Q: What is the target, and where does the binder sit?

A: It is ISPpu13, a transposase Orf3 family protein from Parasutterella excrementihominis, or possibly one domain of it. The site is a largely hydrophobic helical surface bordered by strands and loops bearing aromatic and charged residues. All structures and outcomes here are computed predictions, not experimental measurements.

Q: The target sequence is: MERSQRERLTEELTLVLLYLTSFTEKQCPNVRMAWKTHDWTALDDLAEDGFMVPPHNRKNYTRYLTDEGVEKAKELLEQIGPSLGFKKEDWGD

The starting design, a 67-residue minibinder, is: SSAIEEFFKRLIKAAKSFRKERDKLVDENEDLDDDELREKAHEELVDPLQKAVQAALEELLDDLDDD

What does the opening round, the binder mutations Arg22→Lys + Asp47→Gly, do?

A: Arg22, in helix 1, hydrogen-bonds to the backbone of target Ser22, while Asp47, in helix 2, grazes target His38. The variant is a poorer predicted binder, so the start remains the incumbent, the best design so far. Lys22 rests against target Trp35, and Gly47 makes no lasting contact. Glycine may destabilize the helix, though the two effects cannot be separated.

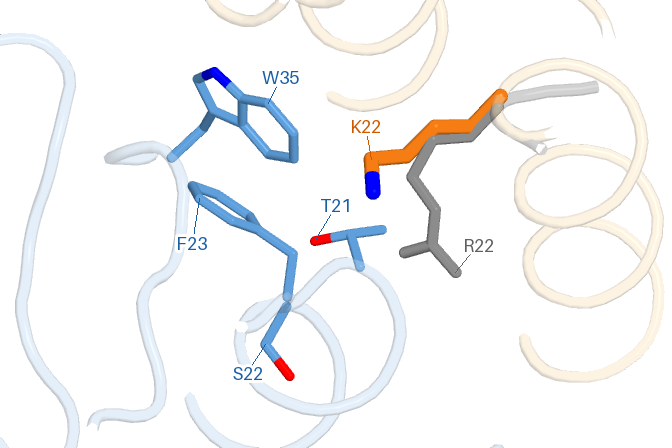
Arg22→Lys, with the old side chain gray, the new one orange, and target residues including Ser22 and Trp35 blue. Here and below, any dashes link polar atoms that lie close in one sampled model; the text follows the consensus of the predictions, so the two can differ.

Q: What about Arg22→Asn + Arg38→Lys?

A: Arg22 has its backbone hydrogen bond, and Arg38, in helix 2, forms a salt bridge with target Glu25 and leans on Trp35. The modelled interface holds level, and the incumbent stays. Lys38 keeps both partners while Asn22 disengages, suggesting that the bond to target Ser22 is dispensable.

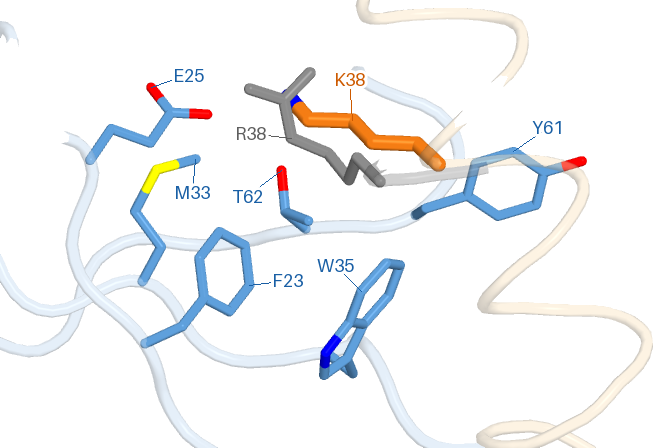
Arg38→Lys beside target Glu25 and Trp35.

Q: And Phe8→Leu + Asp62→Trp?

A: Phe8, in helix 1, lies against target Leu13, Val16 and Ile80; Asp62, in helix 2, pairs with target Arg6. Predicted binding is about the same, so neither mutation is kept. Leu8 loses Val16 and Trp62 finds no steady partner, but binder Ile4 and Leu11 reach target Leu9 and Leu17, respectively. Gains and losses may cancel.

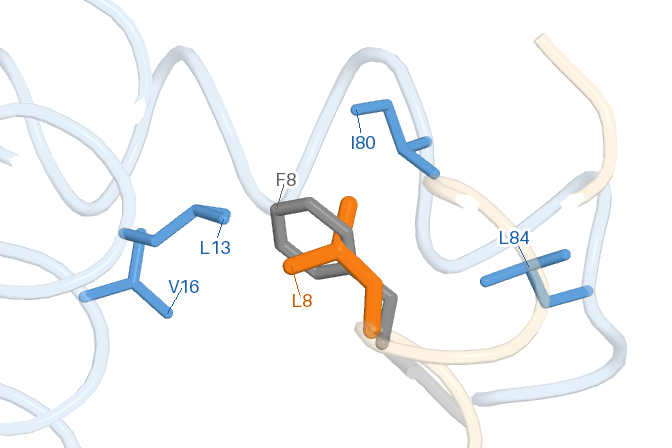
Phe8→Leu among target Leu13, Val16 and Ile80.

Q: How does Glu39→His + Glu58→Asn fare?

A: These helix 2 glutamates only brush target Tyr61 and Arg6, respectively. The variant performs comparably in silico and is set aside. His39 has no stable contact and Asn58 still skims Arg6, so both positions seem peripheral.

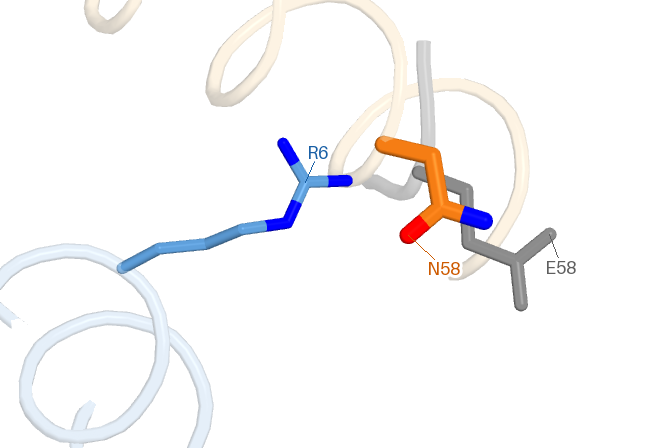
Glu58→Asn near target Arg6.

Q: What comes of Phe8→Leu + Arg22→His?

A: Phe8 touches target Leu13, Val16 and Ile80, and Arg22 bonds to target Ser22. This design outperforms the start in silico and becomes the incumbent. Leu8 repeats its earlier packing, with the same gains at binder Ile4 and Leu11, while His22 settles against target Phe23. That ring contact may help, or leucine may bring a benefit previously masked by losing Asp62.

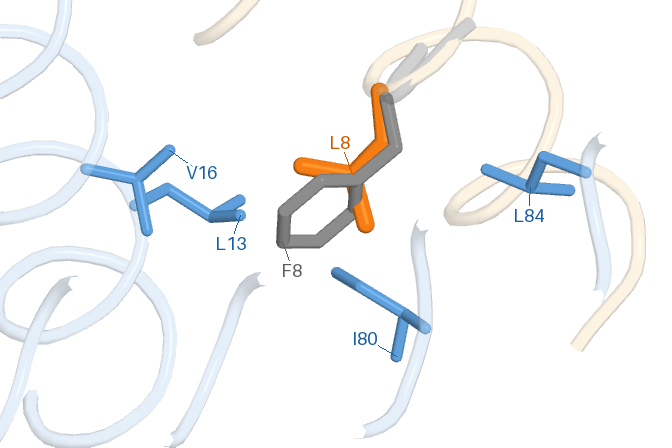
Phe8→Leu with target Leu13, Val16, Ile80 and Leu84.

Q: From there, what does Lys9→Arg + Gln50→Met do?

A: Lys9, in helix 1, lies along target Leu84 and Phe86. Gln50, in helix 2, hydrogen-bonds to the target backbone at Trp35 and Lys36 and touches Thr37. The variant is predicted to bind about as well, leaving the incumbent in place. Arg9 keeps Phe86 and bonds to Leu84's backbone; Met50 meets target Leu17, Trp35 and Thr37. Its hydrophobic packing may offset the lost hydrogen bonds.

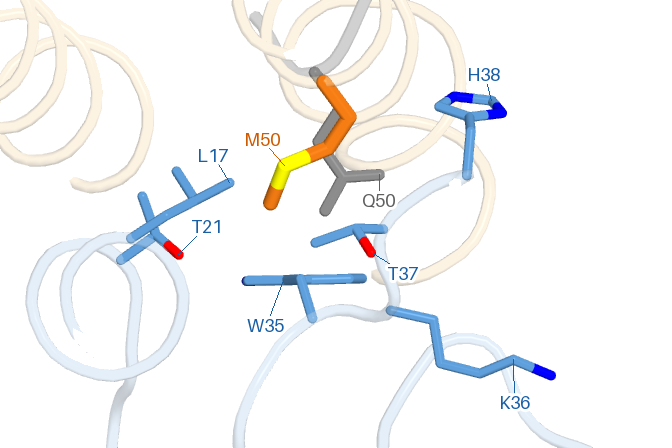
Gln50→Met near target Leu17, Trp35, Lys36 and Thr37.

Q: What happens with Asp47→Glu + Leu49→Phe?

A: Both helix 2 residues make only glancing contact, with target His38 and Thr21 respectively. The modelled interface improves, and both mutations carry forward. Glu47 has no steady partner, but Phe49 covers target Leu17 and Thr21, and binder Phe18 and His22 now reach target Trp35. The larger ring plausibly fills spare space, although no round isolates it.

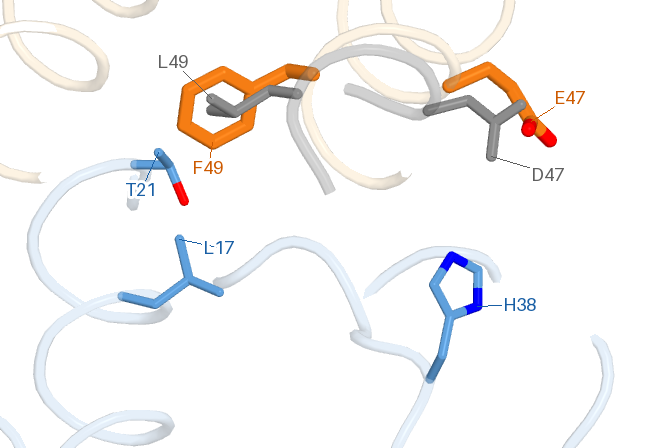
Asp47→Glu + Leu49→Phe with target Leu17, Thr21 and His38.

Q: And Leu37→Met + Val46→Glu?

A: In helix 2, Leu37 grazes target Lys26 and Val46 sits against target Trp35. The result is a far poorer predicted binder and is dropped. Met37 disengages, Glu46 stays against Trp35, and binder Arg19 loses its bond to target Asp90. Partly burying a carboxylate against an aromatic ring is probably costly.

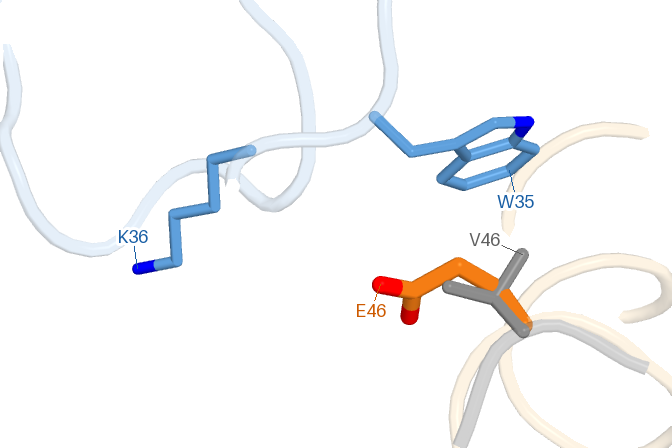
Val46→Glu beside target Trp35 and Lys36.

Q: How does the round with His22→Leu + Gln54→Ser go?

A: His22 contacts target Phe23 and Trp35, and Gln54, in helix 2, contacts target His38. The modelled interface deteriorates sharply, so the incumbent stands. Leu22 only brushes Trp35, and the short Ser54 scarcely reaches His38. Thinner packing at either position could be responsible.

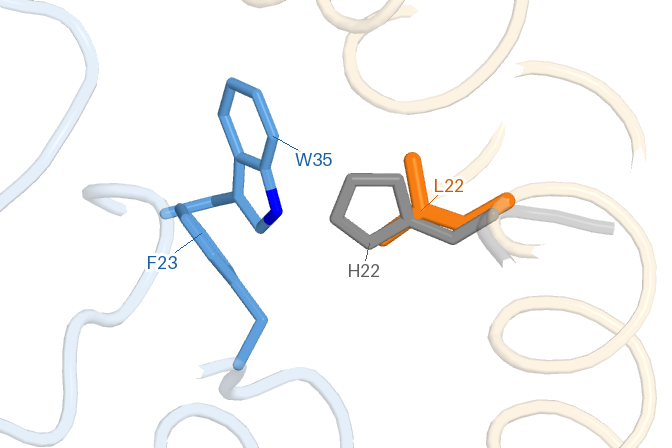
His22→Leu near target Phe23 and Trp35.

Q: What about Lys9→Tyr + Glu58→His?

A: Lys9 rests on target Leu84 and Phe86, while Glu58 has no lasting contact. This is a better predicted binder and takes over as incumbent. Tyr9 has the same partners and His58 has none, so the contacts alone do not explain the gain. An aromatic ring may suit that hydrophobic patch better than lysine.

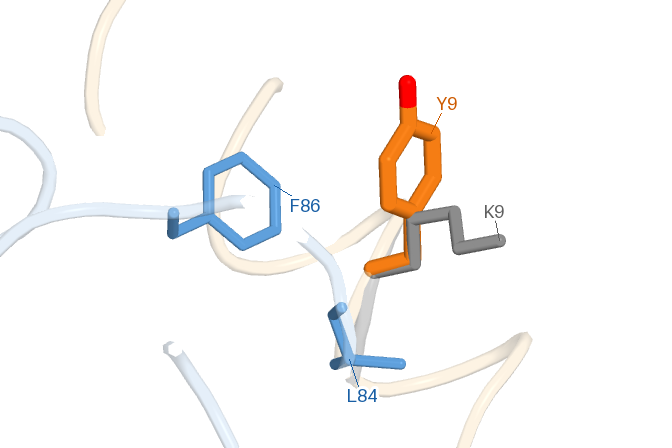
Lys9→Tyr beside target Leu84 and Phe86.

Q: What follows from Leu8→Phe + Arg38→Lys?

A: Leu8 touches target Leu13 and Ile80; Arg38 pairs with target Glu25 and lies against Trp35 and Thr62. The variant underperforms in silico and is discarded. Phe8 regains target Val16, while Lys38 keeps Glu25 and Trp35 but loses Thr62. Lys38 appeared earlier without a net penalty, which hints that position 8 prefers leucine, though either mutation could matter here.

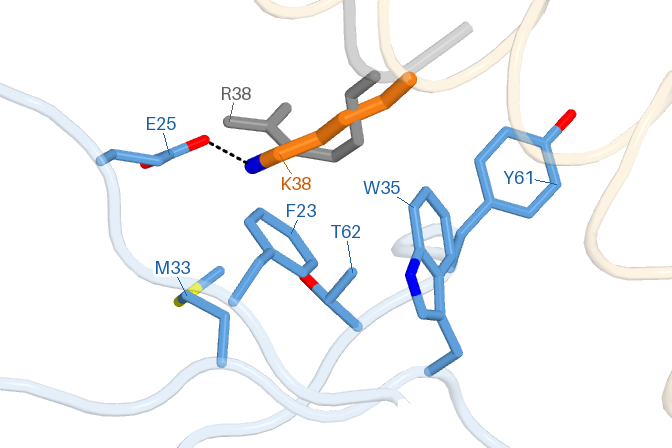
Arg38→Lys with target Glu25, Trp35 and Thr62.

Q: And Arg19→Ala + Leu60→Arg?

A: Arg19, in helix 1, hydrogen-bonds to the backbones of target Leu20 and Asp90 and nestles against Leu20 and Trp91. Leu60, in helix 2, skims target Leu13. This design is predicted to bind much worse and is not kept. Ala19 hardly reaches Leu20, Arg60 has no steady partner, and binder Ile4, Phe7 and Leu11 lose packing. Arg19 may therefore anchor helix 1.

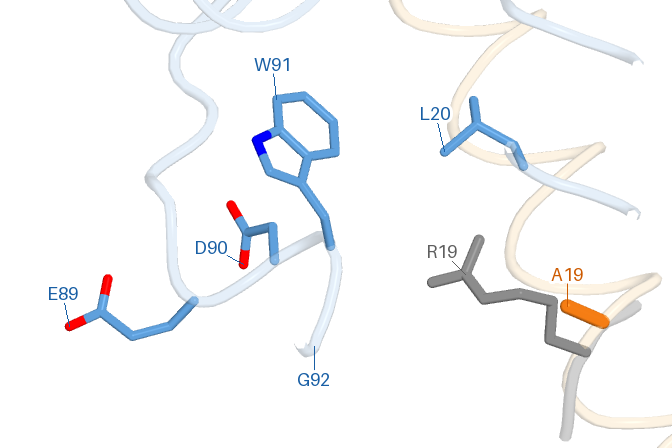
Arg19→Ala near target Leu20, Asp90 and Trp91.

Q: How does Tyr9→Arg + Glu36→Ala compare?

A: Tyr9 covers target Leu84 and Phe86, whereas Glu36, in helix 2, has no stable contact. The modelled interface deteriorates, and the incumbent remains. Arg9 retains only Phe86, and Ala36 stays unengaged. Reduced hydrophobic coverage at position 9 seems the likelier cause.

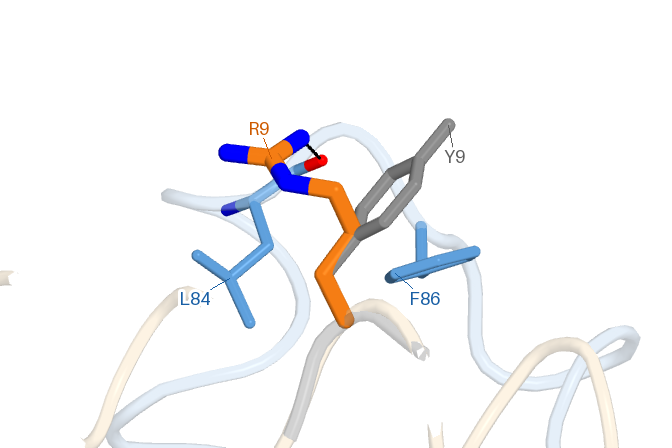
Tyr9→Arg beside target Leu84 and Phe86.

Q: What if the pair is Tyr9→Arg + Arg19→Lys?

A: Tyr9 starts on that same patch, and Arg19 links target Leu20, Asp90 and Trp91. The variant underperforms heavily in silico and is rejected. Arg9 again keeps only Phe86. Lys19 still touches Leu20 but loses the backbone bonds and Trp91, and sits near the like-charged target Arg32. The steeper fall than in the previous round suggests that positive charge alone cannot replace arginine's branched, hydrogen-bonding tip.

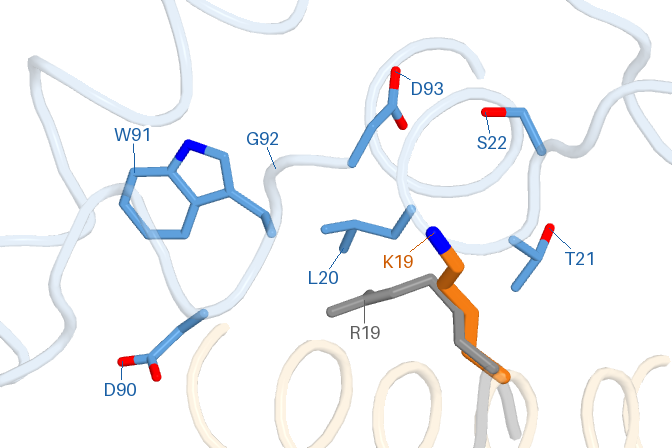
Arg19→Lys with target Leu20, Asp90 and Trp91.

Q: What does Ile12→Trp + Phe49→Tyr do?

A: Ile12, in helix 1, fits against target Leu77 and Phe86, and Phe49 against target Leu17 and Thr21. The pair gives a much poorer predicted binder, so the incumbent holds. Trp12 meets target Leu20, Phe86 and Trp91, but binder Tyr9 and Lys13 lose their packing, and Tyr49 loses Leu17. Tryptophan's bulk may displace its neighbours, and the added hydroxyl may suit a hydrophobic spot poorly.

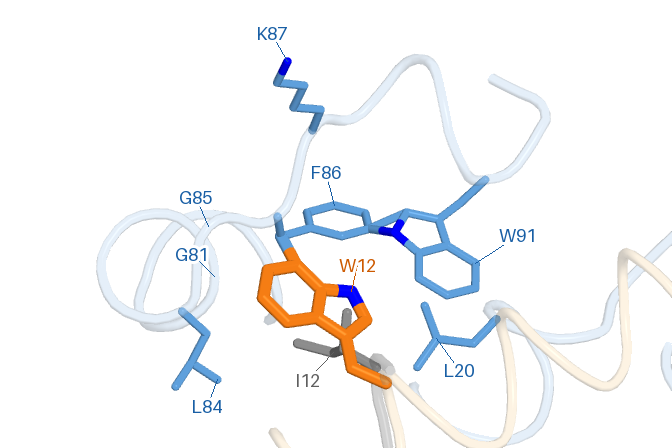
Ile12→Trp among target Leu20, Phe86 and Trp91.

Q: And Phe18→Tyr + Gln54→Leu?

A: Phe18, in helix 1, contacts target Thr21 and Trp35, and Gln54 contacts target His38. The variant is predicted to bind worse and is left behind. Tyr18 keeps Thr21 but now hydrogen-bonds to Trp35, binder His22 loses that tryptophan, and Leu54 shifts to target Thr37. The new bond may not repay the lost ring packing.

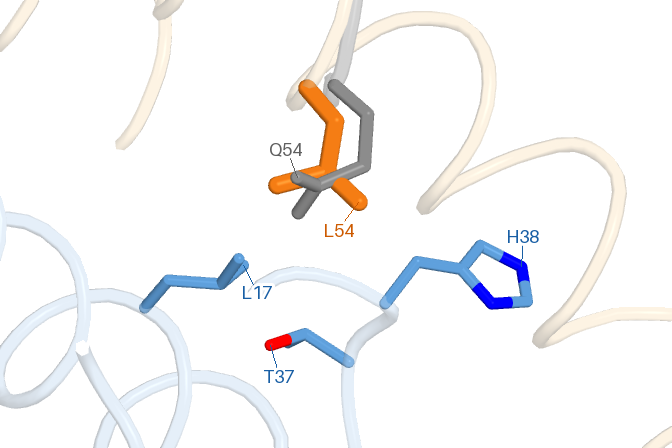
Gln54→Leu near target Leu17, Thr37 and His38.

Q: Which design is best overall?

A: It carries Phe8→Leu + Lys9→Tyr + Arg22→His + Asp47→Glu + Leu49→Phe + Glu58→His. It is a far better predicted binder than the start, and its interface is modelled with confidence.

Its sequence is: SSAIEEFLYRLIKAAKSFRKEHDKLVDENEDLDDDELREKAHEELVEPFQKAVQAALHELLDDLDDD

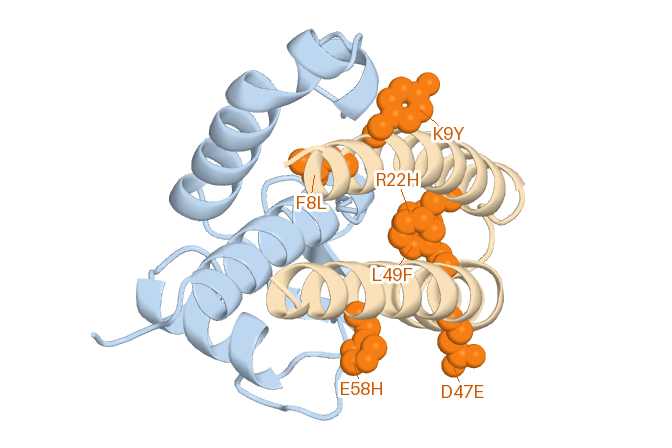
The final complex, with the target pale blue, the binder pale orange and side chains that differ from the start as orange spheres.

Q: What does this target want from a binder?

A: Since the mutations come in pairs, individual preferences are inferences. On the target's hydrophobic surface, the predictions favor moderately sized aliphatic residues at binder positions 8 and 12, an aromatic ring at 9 over target Leu84 and Phe86, and phenylalanine at 49 over target Leu17 and Thr21. They favor arginine at 19, bonded to the target backbone, and binder Phe18, His22 and Val46 gathered around target Trp35. Binder Arg38 complements target Glu25, while binder Asp62 and Asp65 pair with target Arg6, though Asp62 appears replaceable.

The predictions disfavor designs that replace Arg19, put a charge at 46, crowd position 12, thin the packing at 22 and 54 together, or add hydroxyls to the rings at 18 or 49.